# Fitting an antibody to a polar face of a cadherin-like domain

A surface rich in serine, threonine, aspartate and exposed backbone poses a chemical problem: water already satisfies it well. A binder has to replace the hydrogen bonds it displaces while finding what nonpolar contact it can. The target here, a cadherin-like domain-containing protein from Gammaproteobacteria, offered such a surface to an antibody Fv.

Target sequence: KDDSFTDGSETETVDEDGSLTDNVLTGTSSVDGPVTVKGFSVDINGDGTAESFTPGQTATIQGVGTLSIASNGDYTFTPVADYNGDVPVVSYTVTDGDTDVDSTLTIDINA

Starting Fv: VH: EVQLQQSGAELVKPGASVKLSCTASGFTLTNDDLHWVKQRPEQGLEWIGRILPDNGDTKYDPKFQGKATITADTSSNTAYLQLSSLTSEDTAVYYCARDDGWEYWGQGTTLTVSS VL: DIVLTQSQKFMSTSVGDRVSVTCKASQNVDDFFAWYQQKPGQSPKALIYSATQRASGVPDRFTGSGSGTDFTLTISNVQSEDLAEYFCQQLDSSPLTFGGGTKLEIK

Here is the predicted structure of the unmutated complex.
Amino acid sequence: KDDSFTDGSETETVDEDGSLTDNVLTGTSSVDGPVTVKGFSVDINGDGTAESFTPGQTATIQGVGTLSIASNGDYTFTPVADYNGDVPVVSYTVTDGDTDVDSTLTIDINA
Amino acid sequence: EVQLQQSGAELVKPGASVKLSCTASGFTLTNDDLHWVKQRPEQGLEWIGRILPDNGDTKYDPKFQGKATITADTSSNTAYLQLSSLTSEDTAVYYCARDDGWEYWGQGTTLTVSS
Amino acid sequence: DIVLTQSQKFMSTSVGDRVSVTCKASQNVDDFFAWYQQKPGQSPKALIYSATQRASGVPDRFTGSGSGTDFTLTISNVQSEDLAEYFCQQLDSSPLTFGGGTKLEIK
Repeated sequence: KDDSFTDGSETETVDEDGSLTDNVLTGTSSVDGPVTVKGFSVDINGDGTAESFTPGQTATIQGVGTLSIASNGDYTFTPVADYNGDVPVVSYTVTDGDTDVDSTLTIDINA
Repeated sequence: EVQLQQSGAELVKPGASVKLSCTASGFTLTNDDLHWVKQRPEQGLEWIGRILPDNGDTKYDPKFQGKATITADTSSNTAYLQLSSLTSEDTAVYYCARDDGWEYWGQGTTLTVSS
Repeated sequence: DIVLTQSQKFMSTSVGDRVSVTCKASQNVDDFFAWYQQKPGQSPKALIYSATQRASGVPDRFTGSGSGTDFTLTISNVQSEDLAEYFCQQLDSSPLTFGGGTKLEIK
């Protein structure tokens, strides 16, 4: 068994008509080196299949909002105006260069 | 417009060191990795390493450990590649590239190491 | 290190044709995989990220396929401006590595 690390899945809230900026790697570390986000995925068109994105790219989630997750874990989510429905769960992969860990980001919108 | 502008061509002697720069405009070097890549005609594209500018964390290809040092200065929005103990093997074009789908590459800096 | 092998170093084709550039990884890289175009005297240009997704502004005649170890870039309806060298890249594991390139000639 190799040494592994963990990343906690995140749940965050954003006010409708606002933007959420936070970091998915808060409190995450590895003994094998610095950790970064390697990629993320989210269902952007409602078909049940998540599309994959590289760090720093902006995902436009149809009818919901935009999301970007950077290599350092910083993310920005901006809901479309007056949207207060569900946000598809975001999956992201964290690496220390040797080992990958998949985690999730759940965003709730306050009305 | 989003752009990575690299420093100009360098002609240096063996044994010297050189510091190449890569300045971002239209975005801030903070939260995305910035990569350096070496290109030689016979060797193709070789990844040197990357830096995360907001905290300075780096990762290198072991082949470049001791040869290359990557730094960043967020106040000037510039990343640097320092190459030490230069030999003819270091003659190449060097690119910086942003980890945003790798859609943004600098224009390249030609380094020539010649006695 | 993960070795990426582009078995065809040169390919020749004609305008309107369909060509496929292949790349094989020495181990599984999932979809952490990209394709680049490099025209003479220019920087590489991203074509495909995440194995199958076209980068911004890339015409839909460029299609990426595959996952794991076997990847293909397909160019349908080849145009004269597609004269370039094409490189694959894996982004799964450090060190990041590139394929040796495939030069496409247009008759």

All structures and outcomes came from computation, not from experiment. Numbering runs sequentially along each chain rather than following an antibody scheme, and residues without a heavy-chain or light-chain label belong to the target. Each candidate was built on, and compared with, the best design so far, called the parent sequence.

## The heavy-chain loops at S71 and the light chain at K38

Candidate 1 made three heavy-chain replacements: D to N at position 32, D to L at 33 and D to T at 100. The first aspartate had touched A70, and the three had hydrogen-bonded to S71, S71 and Q57, respectively. The result was a far better predicted binder and became the parent sequence. The asparagine added a hydrogen bond to S71, the leucine packed against S71, and the threonine bonded to the P55 backbone while contacting G56 and Q57. Shedding three negative charges probably suited this acidic target, though no replacement could be credited individually.

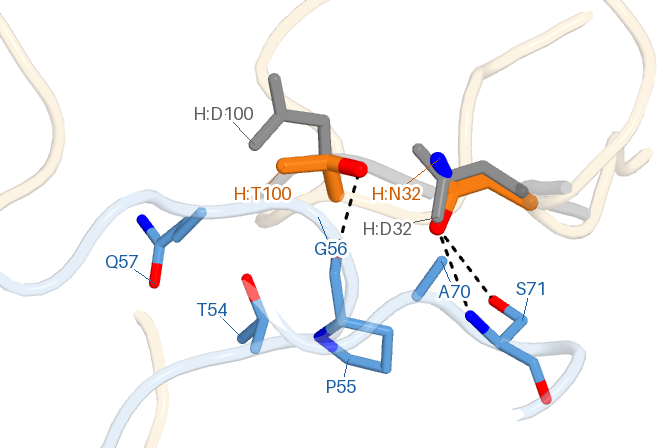
Heavy-chain D to T at 100 and D to N at 32 near P55, Q57 and S71, with old side chains gray, new ones orange and target residues blue. In every panel, a dashed line is a polar contact in that particular model; the discussion ignores those that don't recur across predictions.

Candidate 2 combined heavy-chain N to P at position 32 with light-chain L to F at 91 and D to V at 92. The asparagine had bonded to S71, the leucine had grazed K38, and the aspartate had held K38 through a salt bridge and a backbone hydrogen bond. This was a much poorer predicted binder, with no reliable placement on the target. Losing polar anchors on both chains was a plausible cause.

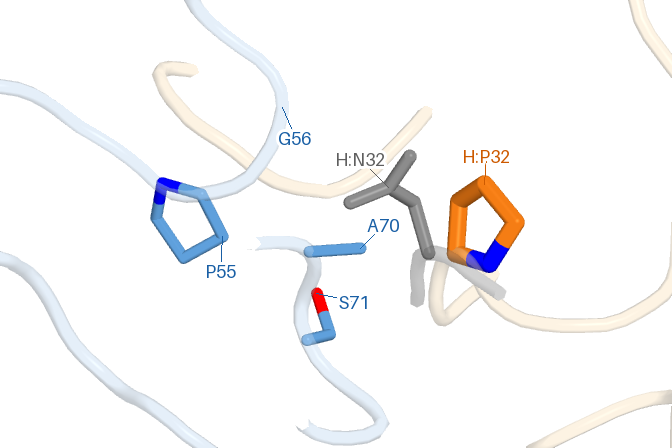
Heavy-chain N to P at 32 near A70 and S71, overlaid on the parent's pose.

Candidate 3 changed light-chain F to H at position 32 and D to E at 92. Both old residues had met K38, and the phenylalanine also touched T93. A far poorer predicted binder emerged, its pose uncertain. Glutamate preserved the charge, so the trouble may have been its extra length or the loss of the nonpolar ring beside K38.

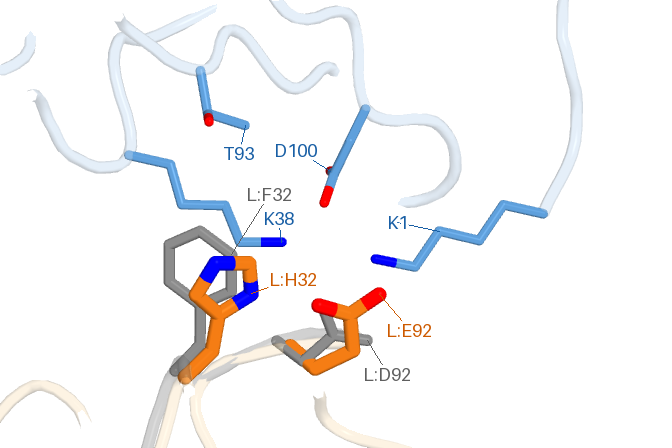
Light-chain F to H at 32 and D to E at 92 near K38, T93 and D100, overlaid on the parent's pose.

Candidate 4 paired heavy-chain N to Y at position 31 with light-chain D to E at 92, the partner of K38. The asparagine had lain against A70 and N72, bonding backbone to backbone with S71 and N72. This too was a much poorer predicted binder. The tyrosine only brushed G56, and the glutamate made no lasting contact. Either added bulk or added reach could have disturbed the fit.

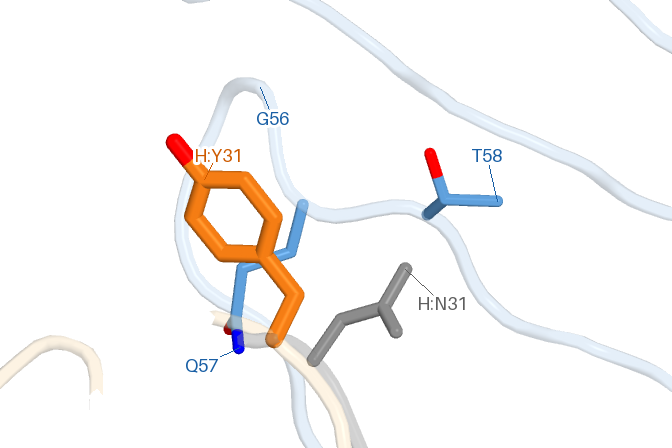
Heavy-chain N to Y at 31 near G56 and Q57, with the parent overlaid on the new pose.

Candidate 5 introduced heavy-chain N to Y at position 32, which had contacted A70 and S71, and light-chain Y to D at 49, a framework position touching T54 and Q57. It was a comparable predicted binder, and the parent stayed. The new tyrosine packed against G56 and A70, perhaps offsetting the lost S71 bonds, while the aspartate still reached T54 and Q57.

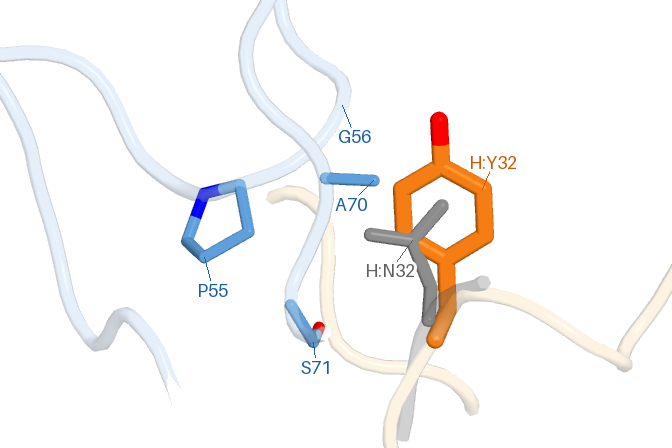
Heavy-chain N to Y at 32 among P55, G56, A70 and S71.

Candidate 6 replaced heavy-chain N with V at position 31, beside A70 and N72, and D with E at 99, which had hydrogen-bonded to S71. It was a better predicted binder, and both replacements were carried forward. The valine preserved the packing and backbone bonds, while the glutamate rested against P55. A compact nonpolar group may have been cheaper to bury than an amide, though either replacement could have supplied the gain.

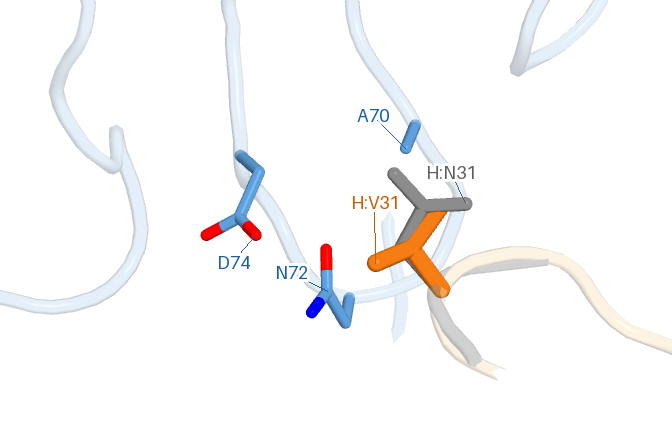
Heavy-chain N to V at 31 beside A70, N72 and D74.

## CDR-H2 and the loops around it

Candidate 7 took heavy-chain L to F at position 52 and D to S at 54, both neighbors of N72, along with light-chain D to E at 92, opposite K38. It was a far poorer predicted binder and lacked a dependable pose. That glutamate had now accompanied large losses in different combinations, suggesting that K38 needed the shorter acid.

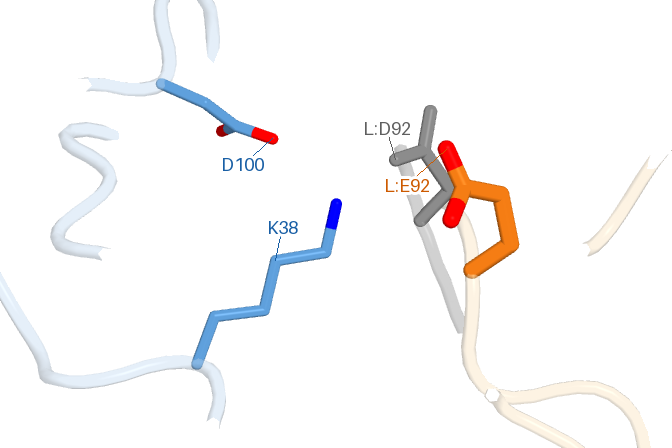
Light-chain D to E at 92 near K38 and D100.

Candidate 8 changed heavy-chain D to E at position 54, which had hydrogen-bonded to N72, and light-chain L to A at 91, which had skimmed K38. The pair gave a poorer predicted binder. The glutamate kept the bond and added packing, and the alanine still skimmed K38, but heavy-chain T100 lost its hold on P55. The smaller alanine may have left neighboring loops less supported.

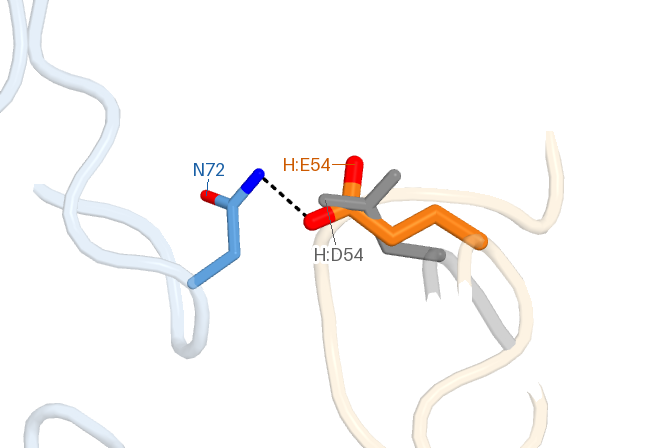
Heavy-chain D to E at 54 beside N72.

Candidate 9 repeated heavy-chain D to E at position 54, beside N72, with light-chain L to I at 96, which had no persistent target contact. As a predicted binder it roughly matched the parent, which was retained. The glutamate again bonded to N72, although near the like-charged D74, and the isoleucine stayed clear of the target. This pointed to the alanine as the likelier liability in candidate 8.

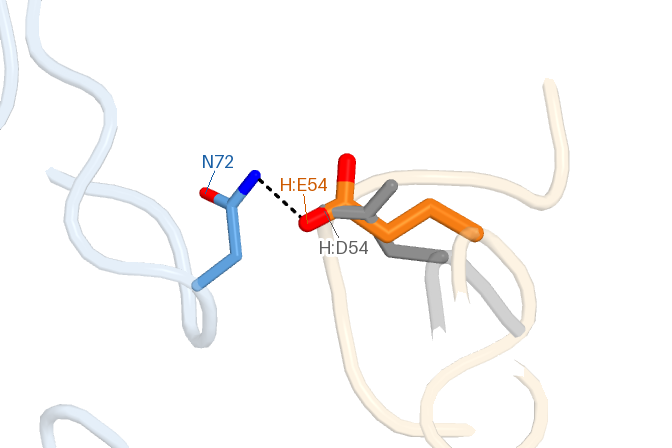
Heavy-chain D to E at 54 facing N72.

Candidate 10 made heavy-chain L to P at position 33 and light-chain S to A at 94. The leucine had packed against S71 and bonded to it through its backbone, whereas the serine had scarcely reached G97. The outcome was a much poorer predicted binder with no trustworthy pose. Proline lacks a backbone NH, so it plausibly broke the S71 bond.

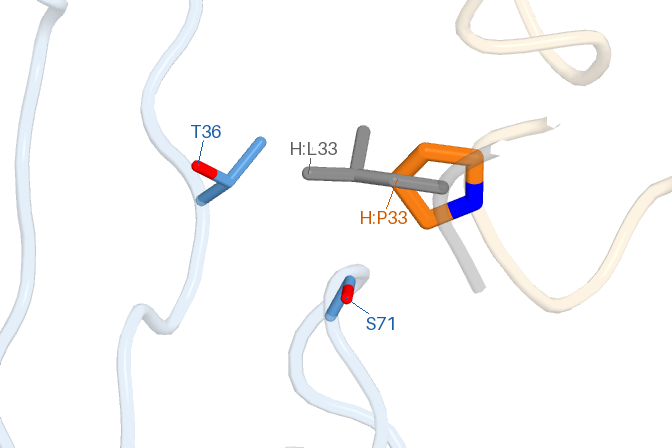
Heavy-chain L to P at 33 near T36 and S71.

Candidate 11 brought heavy-chain D to H at position 57 and K to R at 59, with light-chain D to Y at 92. The old residues had touched P34, G97 and K38, respectively. This was a far poorer predicted binder, and its pose moved. The arginine found T21 and a salt bridge with D22, while the histidine grazed D74 and the tyrosine F5 and T6. These contacts apparently could not make up for the lost K38 anchor.

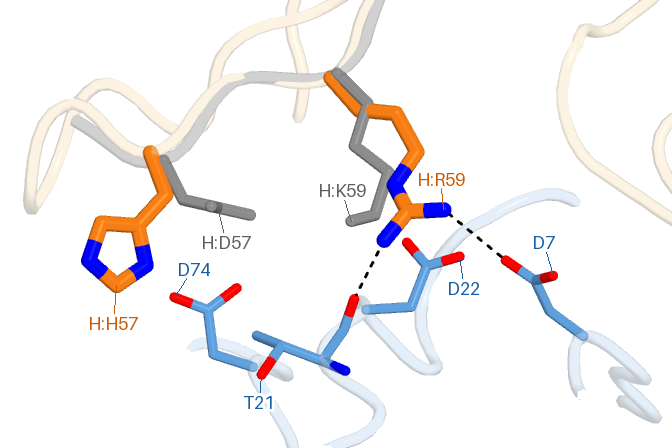
Heavy-chain K to R at 59 and D to H at 57 near T21, D22 and D74, with the parent overlaid on the new pose.

Candidate 12 joined heavy-chain L to F at position 52, against N72, with light-chain S to R at 93, on the fringe of G97. Again the result was a much poorer predicted binder. The phenylalanine contacted T36, S71 and N72, and the arginine remained peripheral. However, heavy-chain L33 and T100 lost their bonds to S71 and P55, suggesting that the ring had wedged the surfaces apart.

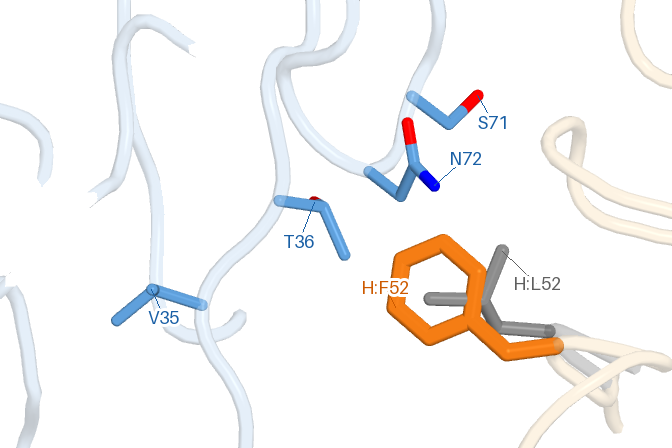
Heavy-chain L to F at 52 among T36, S71 and N72.

## The light chain from S52 to Q57 and around K38

Candidate 13 changed light-chain Y to Q at position 49, which had covered T54 and Q57, and S to H at 93, barely within reach of G97. It was neither a better nor a poorer predicted binder, and was not kept. The glutamine bonded to Q57 and the histidine brushed G97 and D98. A polar contact seemed an adequate substitute for the ring.

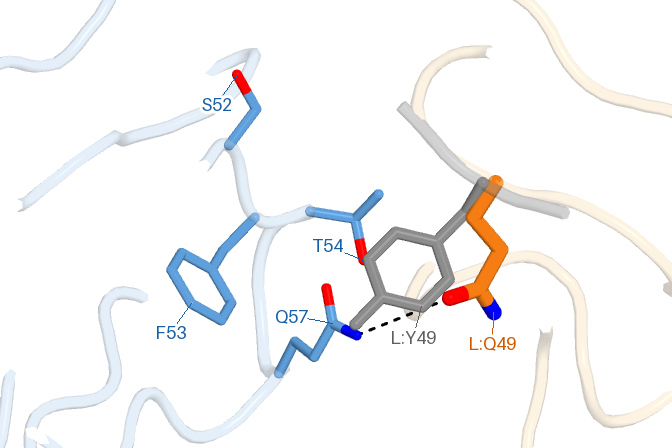
Light-chain Y to Q at 49 near T54 and Q57.

Candidate 14 made light-chain Y to K at position 49, over T54 and Q57, and S to T at 50, in faint contact with S52 through T54. An equivalent predicted binder resulted, leaving the parent in place. The lysine touched T54, the threonine packed on S52 and F53, and light-chain Q53 gained bonds to S52 and Q57. These gains may simply have balanced the lost aromatic packing.

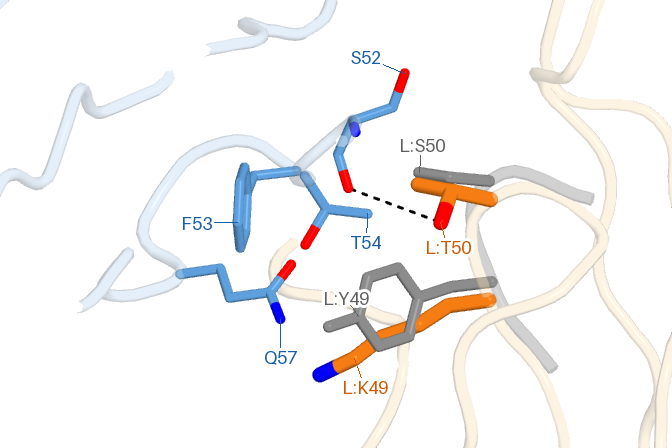
Light-chain Y to K at 49 and S to T at 50 beside S52, F53, T54 and Q57.

Candidate 15 replaced position 32 in both chains: heavy-chain N to F, at A70 and S71, and light-chain F to D, at K38 and T93. It was a far poorer predicted binder that could not be placed with confidence. Since candidate 5 had tolerated a ring at the heavy-chain position, suspicion fell on the light-chain aspartate, which traded nonpolar cover for another negative charge.

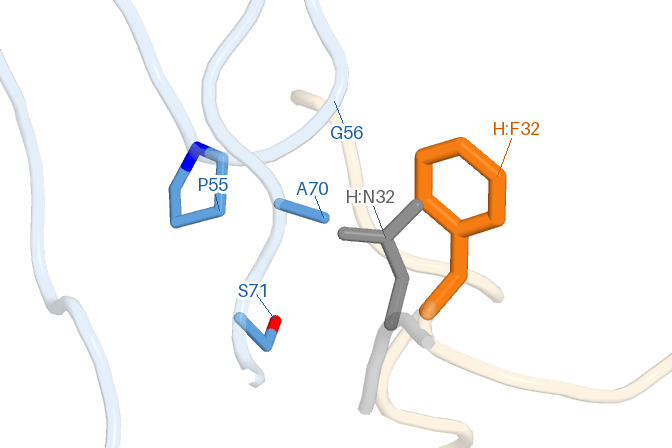
Heavy-chain N to F at 32 near G56, A70 and S71, overlaid on the parent's pose.

Candidate 16 put asparagine at two light-chain positions: D to N at 31, which had bonded to S52, and Y to N at 49, which had contacted T54 and Q57. It was about as good a predicted binder as the parent and was set aside. The S52 bond and T54 contact survived, implying that neither the charge nor the ring was essential.

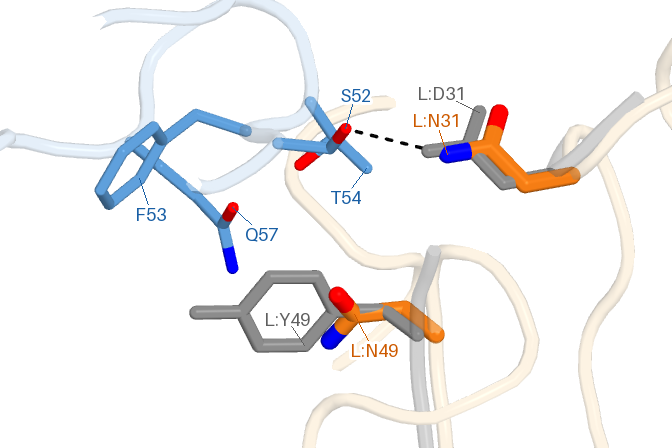
Light-chain D to N at 31 and Y to N at 49 near S52, T54 and Q57.

Candidate 17 combined light-chain D to K at position 30, previously without stable target contact, with Y to S at 49, against T54 and Q57. It was a better predicted binder and became the parent. The lysine formed a salt bridge with D100 despite lying near K38, the serine bonded to Q57, and light-chain Q53 engaged S52 and F53. Other replacements at 49 had appeared neutral, so the charge reversal was the likelier, though unproven, contributor.

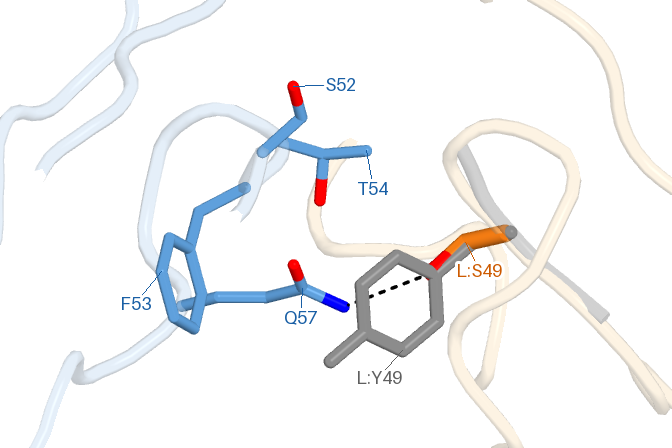
Light-chain Y to S at 49 beside S52, F53, T54 and Q57.

## What the target asked of a binder

Candidate 17 was the best overall and a far better predicted binder than the start, with a confidently modelled interface. It differed at heavy-chain V31, N32, L33, E99 and T100, and light-chain K30 and S49.

Final Fv: VH: EVQLQQSGAELVKPGASVKLSCTASGFTLTVNLLHWVKQRPEQGLEWIGRILPDNGDTKYDPKFQGKATITADTSSNTAYLQLSSLTSEDTAVYYCARETGWEYWGQGTTLTVSS VL: DIVLTQSQKFMSTSVGDRVSVTCKASQNVKDFFAWYQQKPGQSPKALISSATQRASGVPDRFTGSGSGTDFTLTISNVQSEDLAEYFCQQLDSSPLTFGGGTKLEIK

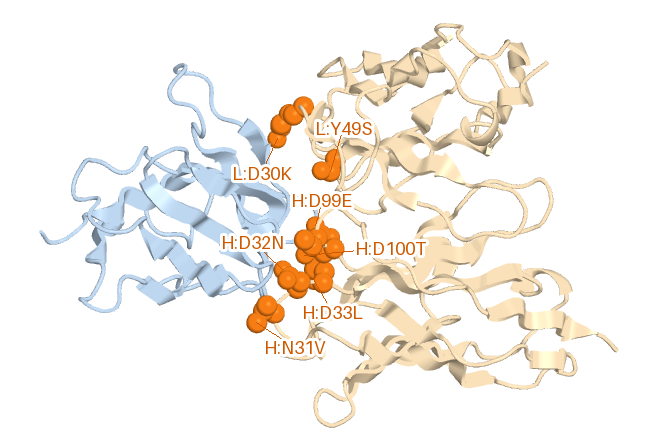
The final complex, with the target pale blue, the binder pale orange and side chains that differ from the start as orange spheres.

The predictions favored backbone hydrogen bonds from heavy-chain positions 31 to 33 to S71 and N72, with compact valine at 31, asparagine at 32 and leucine at 33. They also favored leucine at heavy-chain 52, a hydrogen-bonding acid at 54, and glutamate at 99 with neutral threonine at 100 beside P55.

On the light chain, they favored F32 and the short acid D92 against the target's K38, with lysine at 30 facing its D100. Position 49 accepted varied polar side chains.

The replacements to avoid, each judged only in combination, were proline at heavy-chain 32 or 33, aromatic bulk at heavy-chain 31 or 52, alanine at light-chain 91, and any of those tried at light-chain 32 or 92, even glutamate for aspartate.